# Side-chain requirements of a minibinder against a GAF domain-containing protein

The target is a GAF domain-containing protein from Isosphaeraceae. Its binding site is formed by a helix near the N-terminus, a helix near the C-terminus and their adjoining loops. The binder is a 64-residue miniprotein that meets this surface with two helices.

Target sequence: MSHENGRAAGDHVEALRRLLDARAAGLWYVRGDRLELAAFAPAPDMPGDVALRFRDAVRRVGLDRADLGVVKAVAERSAAVSVAGKLPVEVGSGYWLRAFGAERSVAVPLLDPEGRIRAVLSAALPTLGPPDDEQVVDTIRLHGID

Starting binder sequence: MSEREILRAILREIREIMLEILKIIYKEQRKAHEAGDEEGLRILEEMGGVMKKLQDEHMRIVRQ

Predicted complex (target, then binder):
Amino acid sequence: MSHENGRAAGDHVEALRRLLDARAAGLWYVRGDRLELAAFAPAPDMPGDVALRFRDAVRRVGLDRADLGVVKAVAERSAAVSVAGKLPVEVGSGYWLRAFGAERSVAVPLLDPEGRIRAVLSAALPTLGPPDDEQVVDTIRLHGID
Amino acid sequence: MSEREILRAILREIREIMLEILKIIYKEQRKAHEAGDEEGLRILEEMGGVMKKLQDEHMRIVRQ
């Protein structure tokens, strides 16, 4: 059961990465005061050390980590766009986007029918567009249904 | 299989088709952007607008 759930989350996130031709995609679940990484799908040419370091750094993330787009998405209860060129190079999303070879990321909170944020789905993209941010948000939201 | 289960299955299939179409639109947008094809980008933006309306209606039906 848990192995099947982990495999399903992995397949879901990989499907999003392929859909958007992204450098990486990830799914986090909201657990109390933290985000817990459920799945992460780097592009096949992502350096393995970058992927390992990212997984370690974001396996469990406090909701106080305002330097990360997935945390912003929860805090703002809306899609959060992070643009590498506008962020510090040494910490947070600015560092990771550059390590991924990505120019932006889009993080979208996924809500249950009661309007509670249960998860965040995110993709890091190699260019600022096209597709534009709104297109990416809408696609991630559609992909995250079920 | 109940009518409700059949509807849910149909809506799931429609969602998958919409995602496949969006993948194609985005691939063509990237190609048009790289080529400087402004007319192609305009057409693809219009197609994206149609897809947005379809996504909104699909969401409305799913939530019923």

On the target, the site spans Arg18 to Asp21 and much of the stretch from Gly129 to Ile145. All structures and outcomes here are computed, and none has been checked by experiment. Each mutant carries substitutions in the binder and is compared with the reference, the best design up to that point.

## 1. R15S

R15S is predicted to bind more weakly than the starting design. Arg15, on the binder's first helix, hydrogen-bonds to the target backbone at Leu142, His143 and Ile145. Serine loses these bonds and only grazes the site, probably because it is too short.

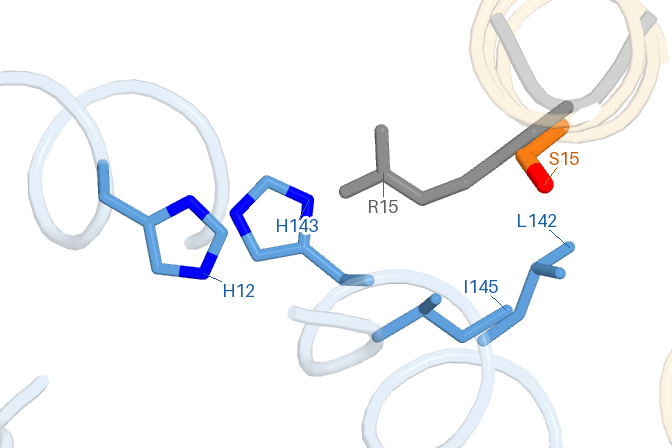
R15S beside target Leu142, His143 and Ile145, with the old side chain gray, the new one orange and target residues blue. Throughout, dashed lines are the polar contacts of just the one model drawn; the text follows the consensus of the predictions, so the two can differ.

## 2. M18K+L22I+M59F

M18K+L22I+M59F is computed to be strongly unfavorable. Binder Met18 rests against target Leu142, whereas lysine scarcely reaches it; contacts at the other two positions change little. Placing a charge beside a leucine is a plausible cause, although it is not tested alone.

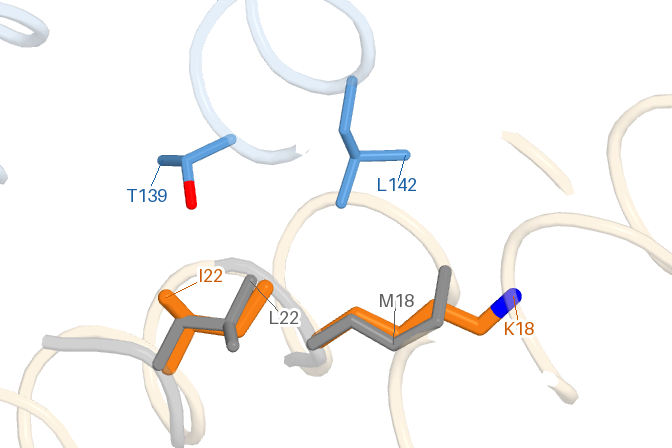
M18K and L22I near target Thr139 and Leu142.

## 3. K23N+Y26I+Q55P

With K23N+Y26I+Q55P, predicted binding is much weaker. Binder Tyr26 contacts target Leu20, Pro131, Gln135 and Thr139, while isoleucine retains only Pro131. Asn23 adds a hydrogen bond to the backbone of target Leu19. On the binder's second helix, Pro55 gives up glutamine's contacts with target Asp138 and Leu142, and may also distort the helix.

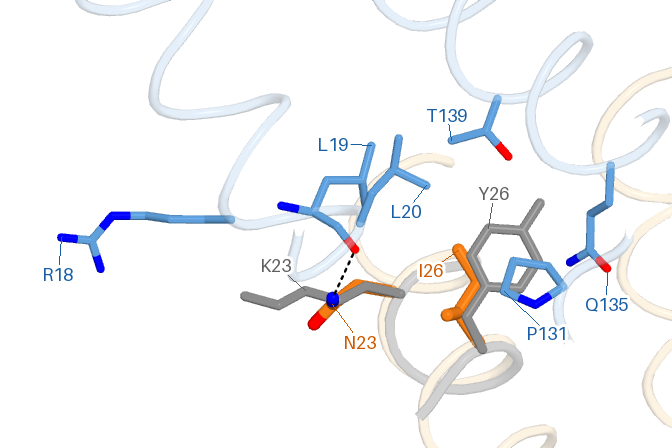
Y26I and K23N with target Leu19, Leu20, Pro131, Gln135 and Thr139.

## 4. R12F+M18W+Y26K

R12F+M18W+Y26K is computed to be highly unfavorable. The binder cannot be placed reliably, so its new contacts are unknown. Tryptophan may crowd target Leu142, and lysine may suit the largely nonpolar surroundings of binder Tyr26 poorly.

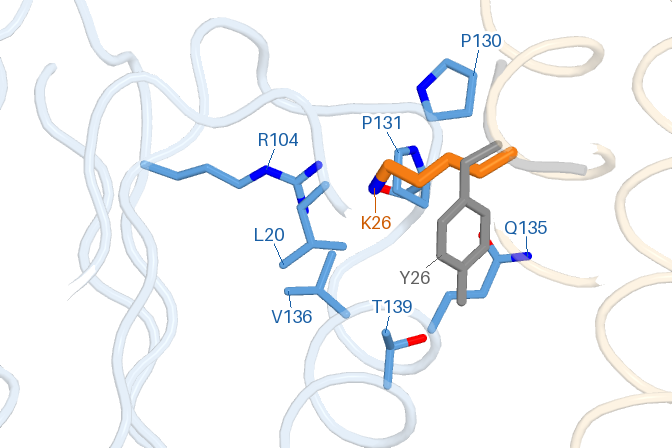
Y26K laid onto the reference pose, near target Leu20, Pro131, Gln135 and Thr139.

## 5. Q55V

Q55V leaves predicted binding essentially unchanged, and the reference stays. Valine maintains the contact with target Leu142 but loses glutamine's hydrogen bond to the backbone of target Asp138. That bond therefore appears dispensable.

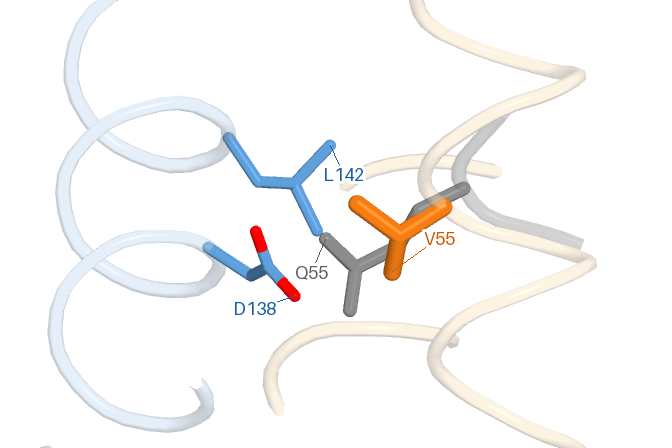
Q55V beside target Asp138 and Leu142.

## 6. L22I+Y26I+Q29I

L22I+Y26I+Q29I is computed to be about neutral and is not retained. Binder Ile26 again contacts only target Pro131, but Ile22 now settles against target Thr139 and Ile29 covers target Pro130. These nonpolar contacts may offset the missing ring. The result also suggests that Y26I alone does not explain mutant 3.

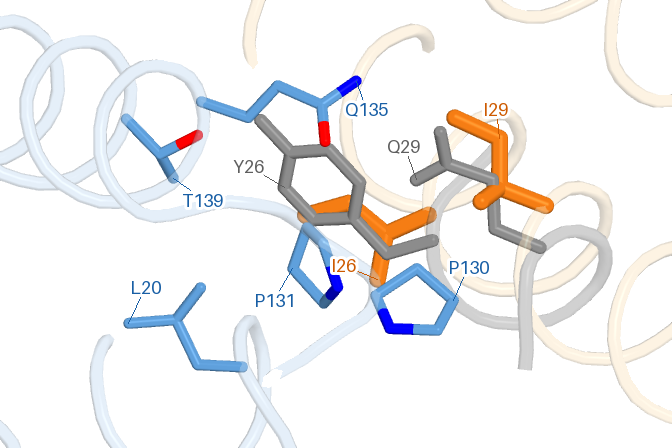
Y26I and Q29I with target Leu20, Pro130, Pro131, Gln135 and Thr139.

## 7. M18I+K23R+K52N

M18I+K23R+K52N is predicted to bind far more weakly. Binder positions 18 and 23 keep their respective partners, target Leu142 and Leu19. The clearest change is on the second helix, where replacing Lys52 removes a salt bridge to target Asp138, a likely contributor to the loss.

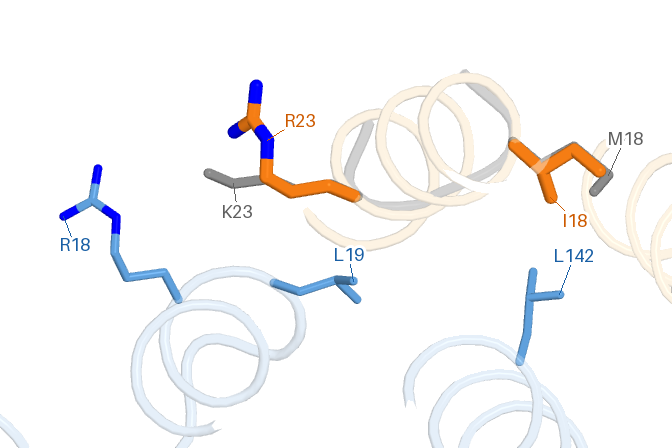
K23R and M18I near target Arg18, Leu19 and Leu142.

## 8. L22D+H33A+K52R

For L22D+H33A+K52R, the computed effect is strongly unfavorable. Binder Arg52 nevertheless forms salt bridges to target Glu134 and Asp138, Asp22 hydrogen-bonds to target Thr139, and Ala33 still meets target Pro130. The cost may come from partly burying aspartate where leucine stood, or from losing the salt bridge between binder Arg30 and target Asp21.

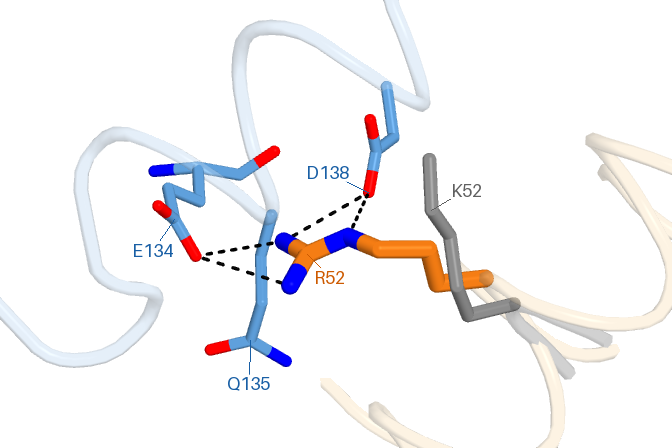
K52R beside target Glu134, Gln135 and Asp138.

## 9. K23F

K23F makes no appreciable difference to predicted binding, so the starting design remains the reference. Phenylalanine lies against target Leu19 as lysine does, suggesting that this contact does not depend on charge.

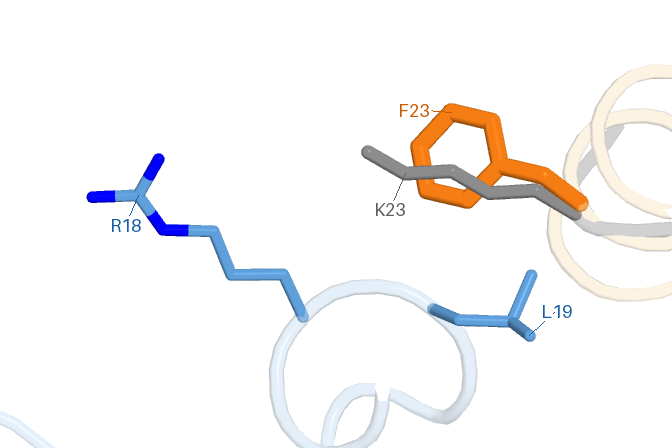
K23F beside target Arg18 and Leu19.

## 10. Q29L

Q29L is predicted to bind more tightly and becomes the reference. Both side chains contact target Pro130, in the loop before the site's C-terminal helix, but leucine probably matches the nonpolar proline ring better. Binder Glu45 also gains a hydrogen bond to target Gln135.

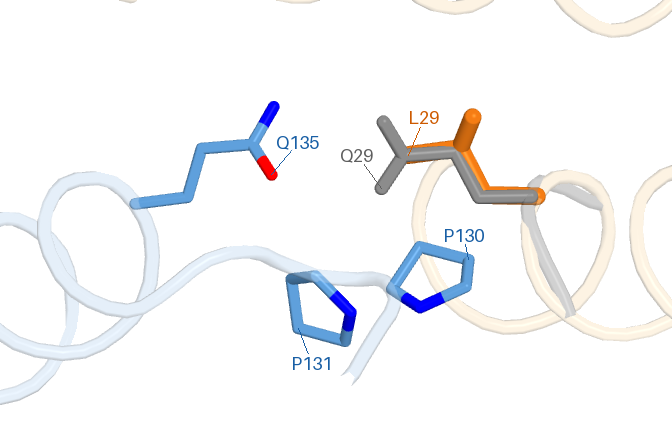
Q29L with target Pro130, Pro131 and Gln135.

## 11. Y26W

Y26W, made on the new reference, is computed to be very unfavorable. Tryptophan keeps target Pro131 and Gln135 but loses Leu20, Thr139 and both of tyrosine's hydrogen bonds. Its larger ring system may be unable to sit in the same space.

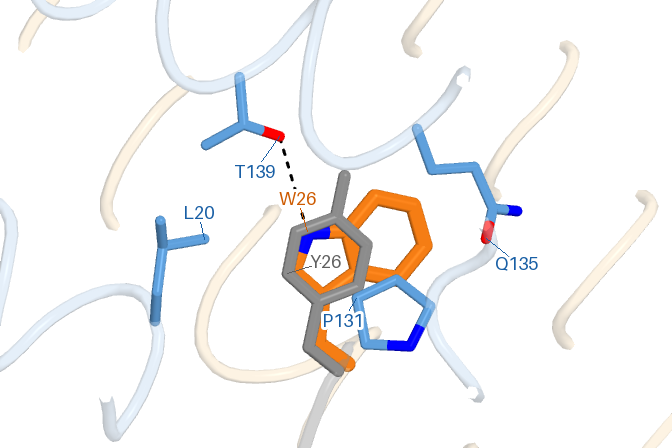
Y26W with target Leu20, Pro131, Gln135 and Thr139.

## 12. L29H

L29H weakens predicted binding sharply. Histidine still touches target Pro130, but the hydrogen bond from binder Glu45 to target Gln135 disappears. A rigid, polar ring seems a poorer partner for this proline than an aliphatic side chain.

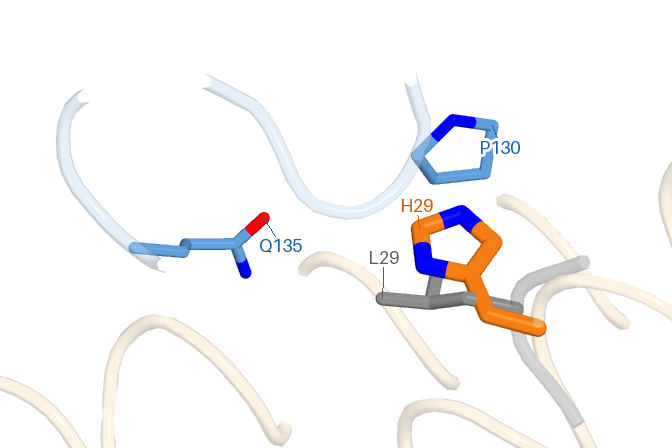
L29H beside target Pro130 and Gln135.

## 13. R15K+K23Q+Y26F

R15K+K23Q+Y26F is computed to be favorable, and all three substitutions join Leu29 in the reference. Binder Phe26 keeps tyrosine's packing against target Leu20, Pro131, Gln135 and Thr139 without its hydrogen bonds, so the hydroxyl appears unnecessary. Binder Lys15 bonds to the backbone of target Ile145 in place of Leu142 and His143, and Gln23 adds a bond to the backbone of target Arg18. The gain cannot be assigned to any one substitution.

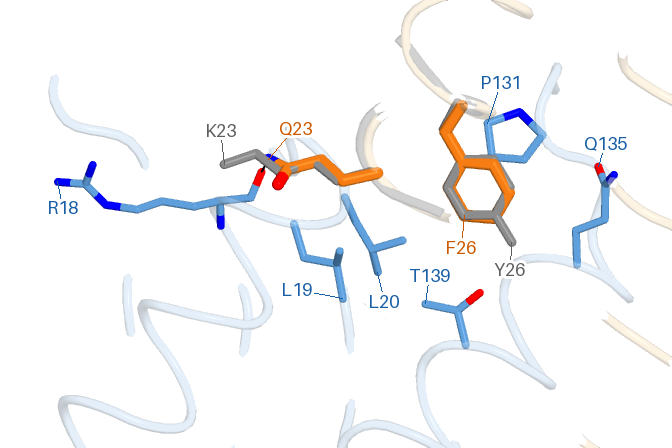
Y26F and K23Q with target Arg18, Leu19, Leu20, Pro131, Gln135 and Thr139.

## 14. F26L+H33R+K52L

F26L+H33R+K52L is predicted to bind much more weakly. No dependable placement emerges, leaving the explanation uncertain. The mutant removes both the ring that spans target Leu20 and Pro131 and the charge that pairs with target Asp138, while putting arginine at the position facing target Pro130.

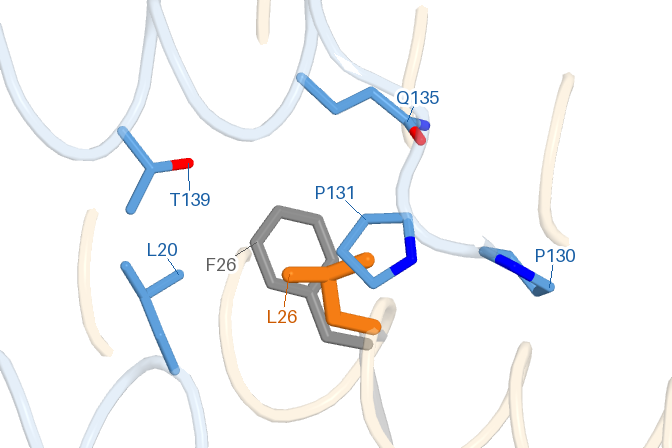
F26L laid onto the reference pose, near target Leu20, Pro131, Gln135 and Thr139.

## 15. M18I+E45N+I61L

Predicted binding holds steady with M18I+E45N+I61L, which is not carried forward. Binder Ile18 preserves the contact with target Leu142. Asn45 keeps the hydrogen bond to target Gln135 while removing a negative charge near target Asp132, and position 61 stays off the interface. This tolerance of Ile18 points toward K23R or K52N as the problem in mutant 7.

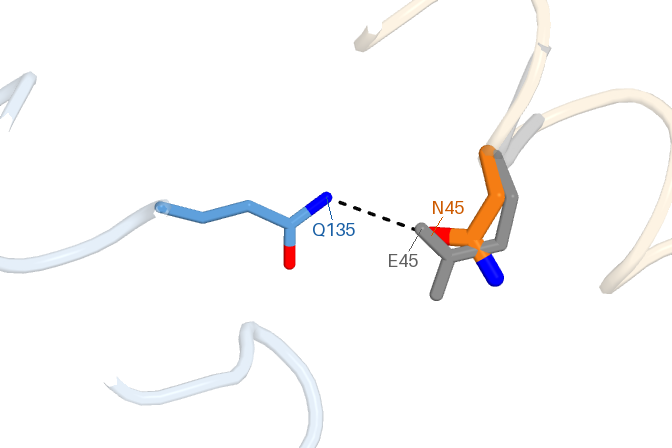
E45N beside target Gln135.

## 16. K15R+E45R+Q55L

K15R+E45R+Q55L is computed to be unfavorable. Binder Arg15 regains backbone bonds to target Leu142 and His143 and pairs with target Asp146, while Leu55 keeps its packing but loses the backbone bond to target Asp138. Binder Arg45 no longer engages target Gln135, which may matter, though the contacts do not single out a cause.

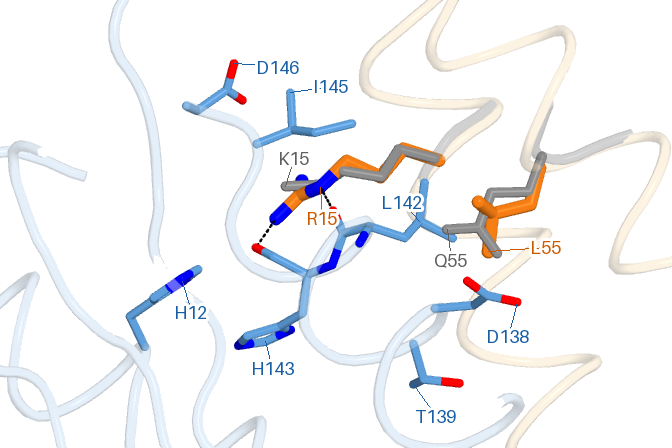
K15R and Q55L with target Asp138, Leu142, His143, Ile145 and Asp146.

## The best design

The best design is mutant 13, which differs from the start by R15K+K23Q+Y26F+Q29L. It is predicted to bind more tightly than the starting design, and its interface is modelled with confidence.

Final binder sequence: MSEREILRAILREIKEIMLEILQIIFKELRKAHEAGDEEGLRILEEMGGVMKKLQDEHMRIVRQ

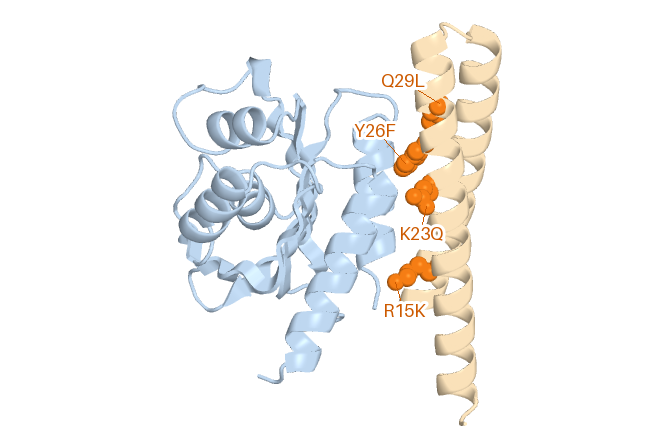
The final complex, with the target pale blue, the binder pale orange and side chains that differ from the start as orange spheres.

## What the target favors

The predictions favor nonpolar packing along the binder's first helix: phenylalanine at 26 across target Leu20, Pro131, Gln135 and Thr139, leucine at 29 against target Pro130, and methionine or isoleucine at 18 against target Leu142. Binder position 15 suits a long, basic side chain that reaches the target backbone around Leu142 to Ile145. Position 23 is more permissive, with glutamine offering a backbone bond to target Arg18.

On the binder's second helix, the predictions favor keeping Lys52 opposite target Asp138, although this position is never varied alone. Glutamate or asparagine at 45 can bond to target Gln135, and glutamine or valine at 55 can cover target Leu142.

The clearest binder substitutions to avoid are serine at 15, tryptophan at 26 and histidine at 29. Charges at 18, 22 or 26 and proline at 55 are also suspect, but they appear only in combinations computed to be unfavorable.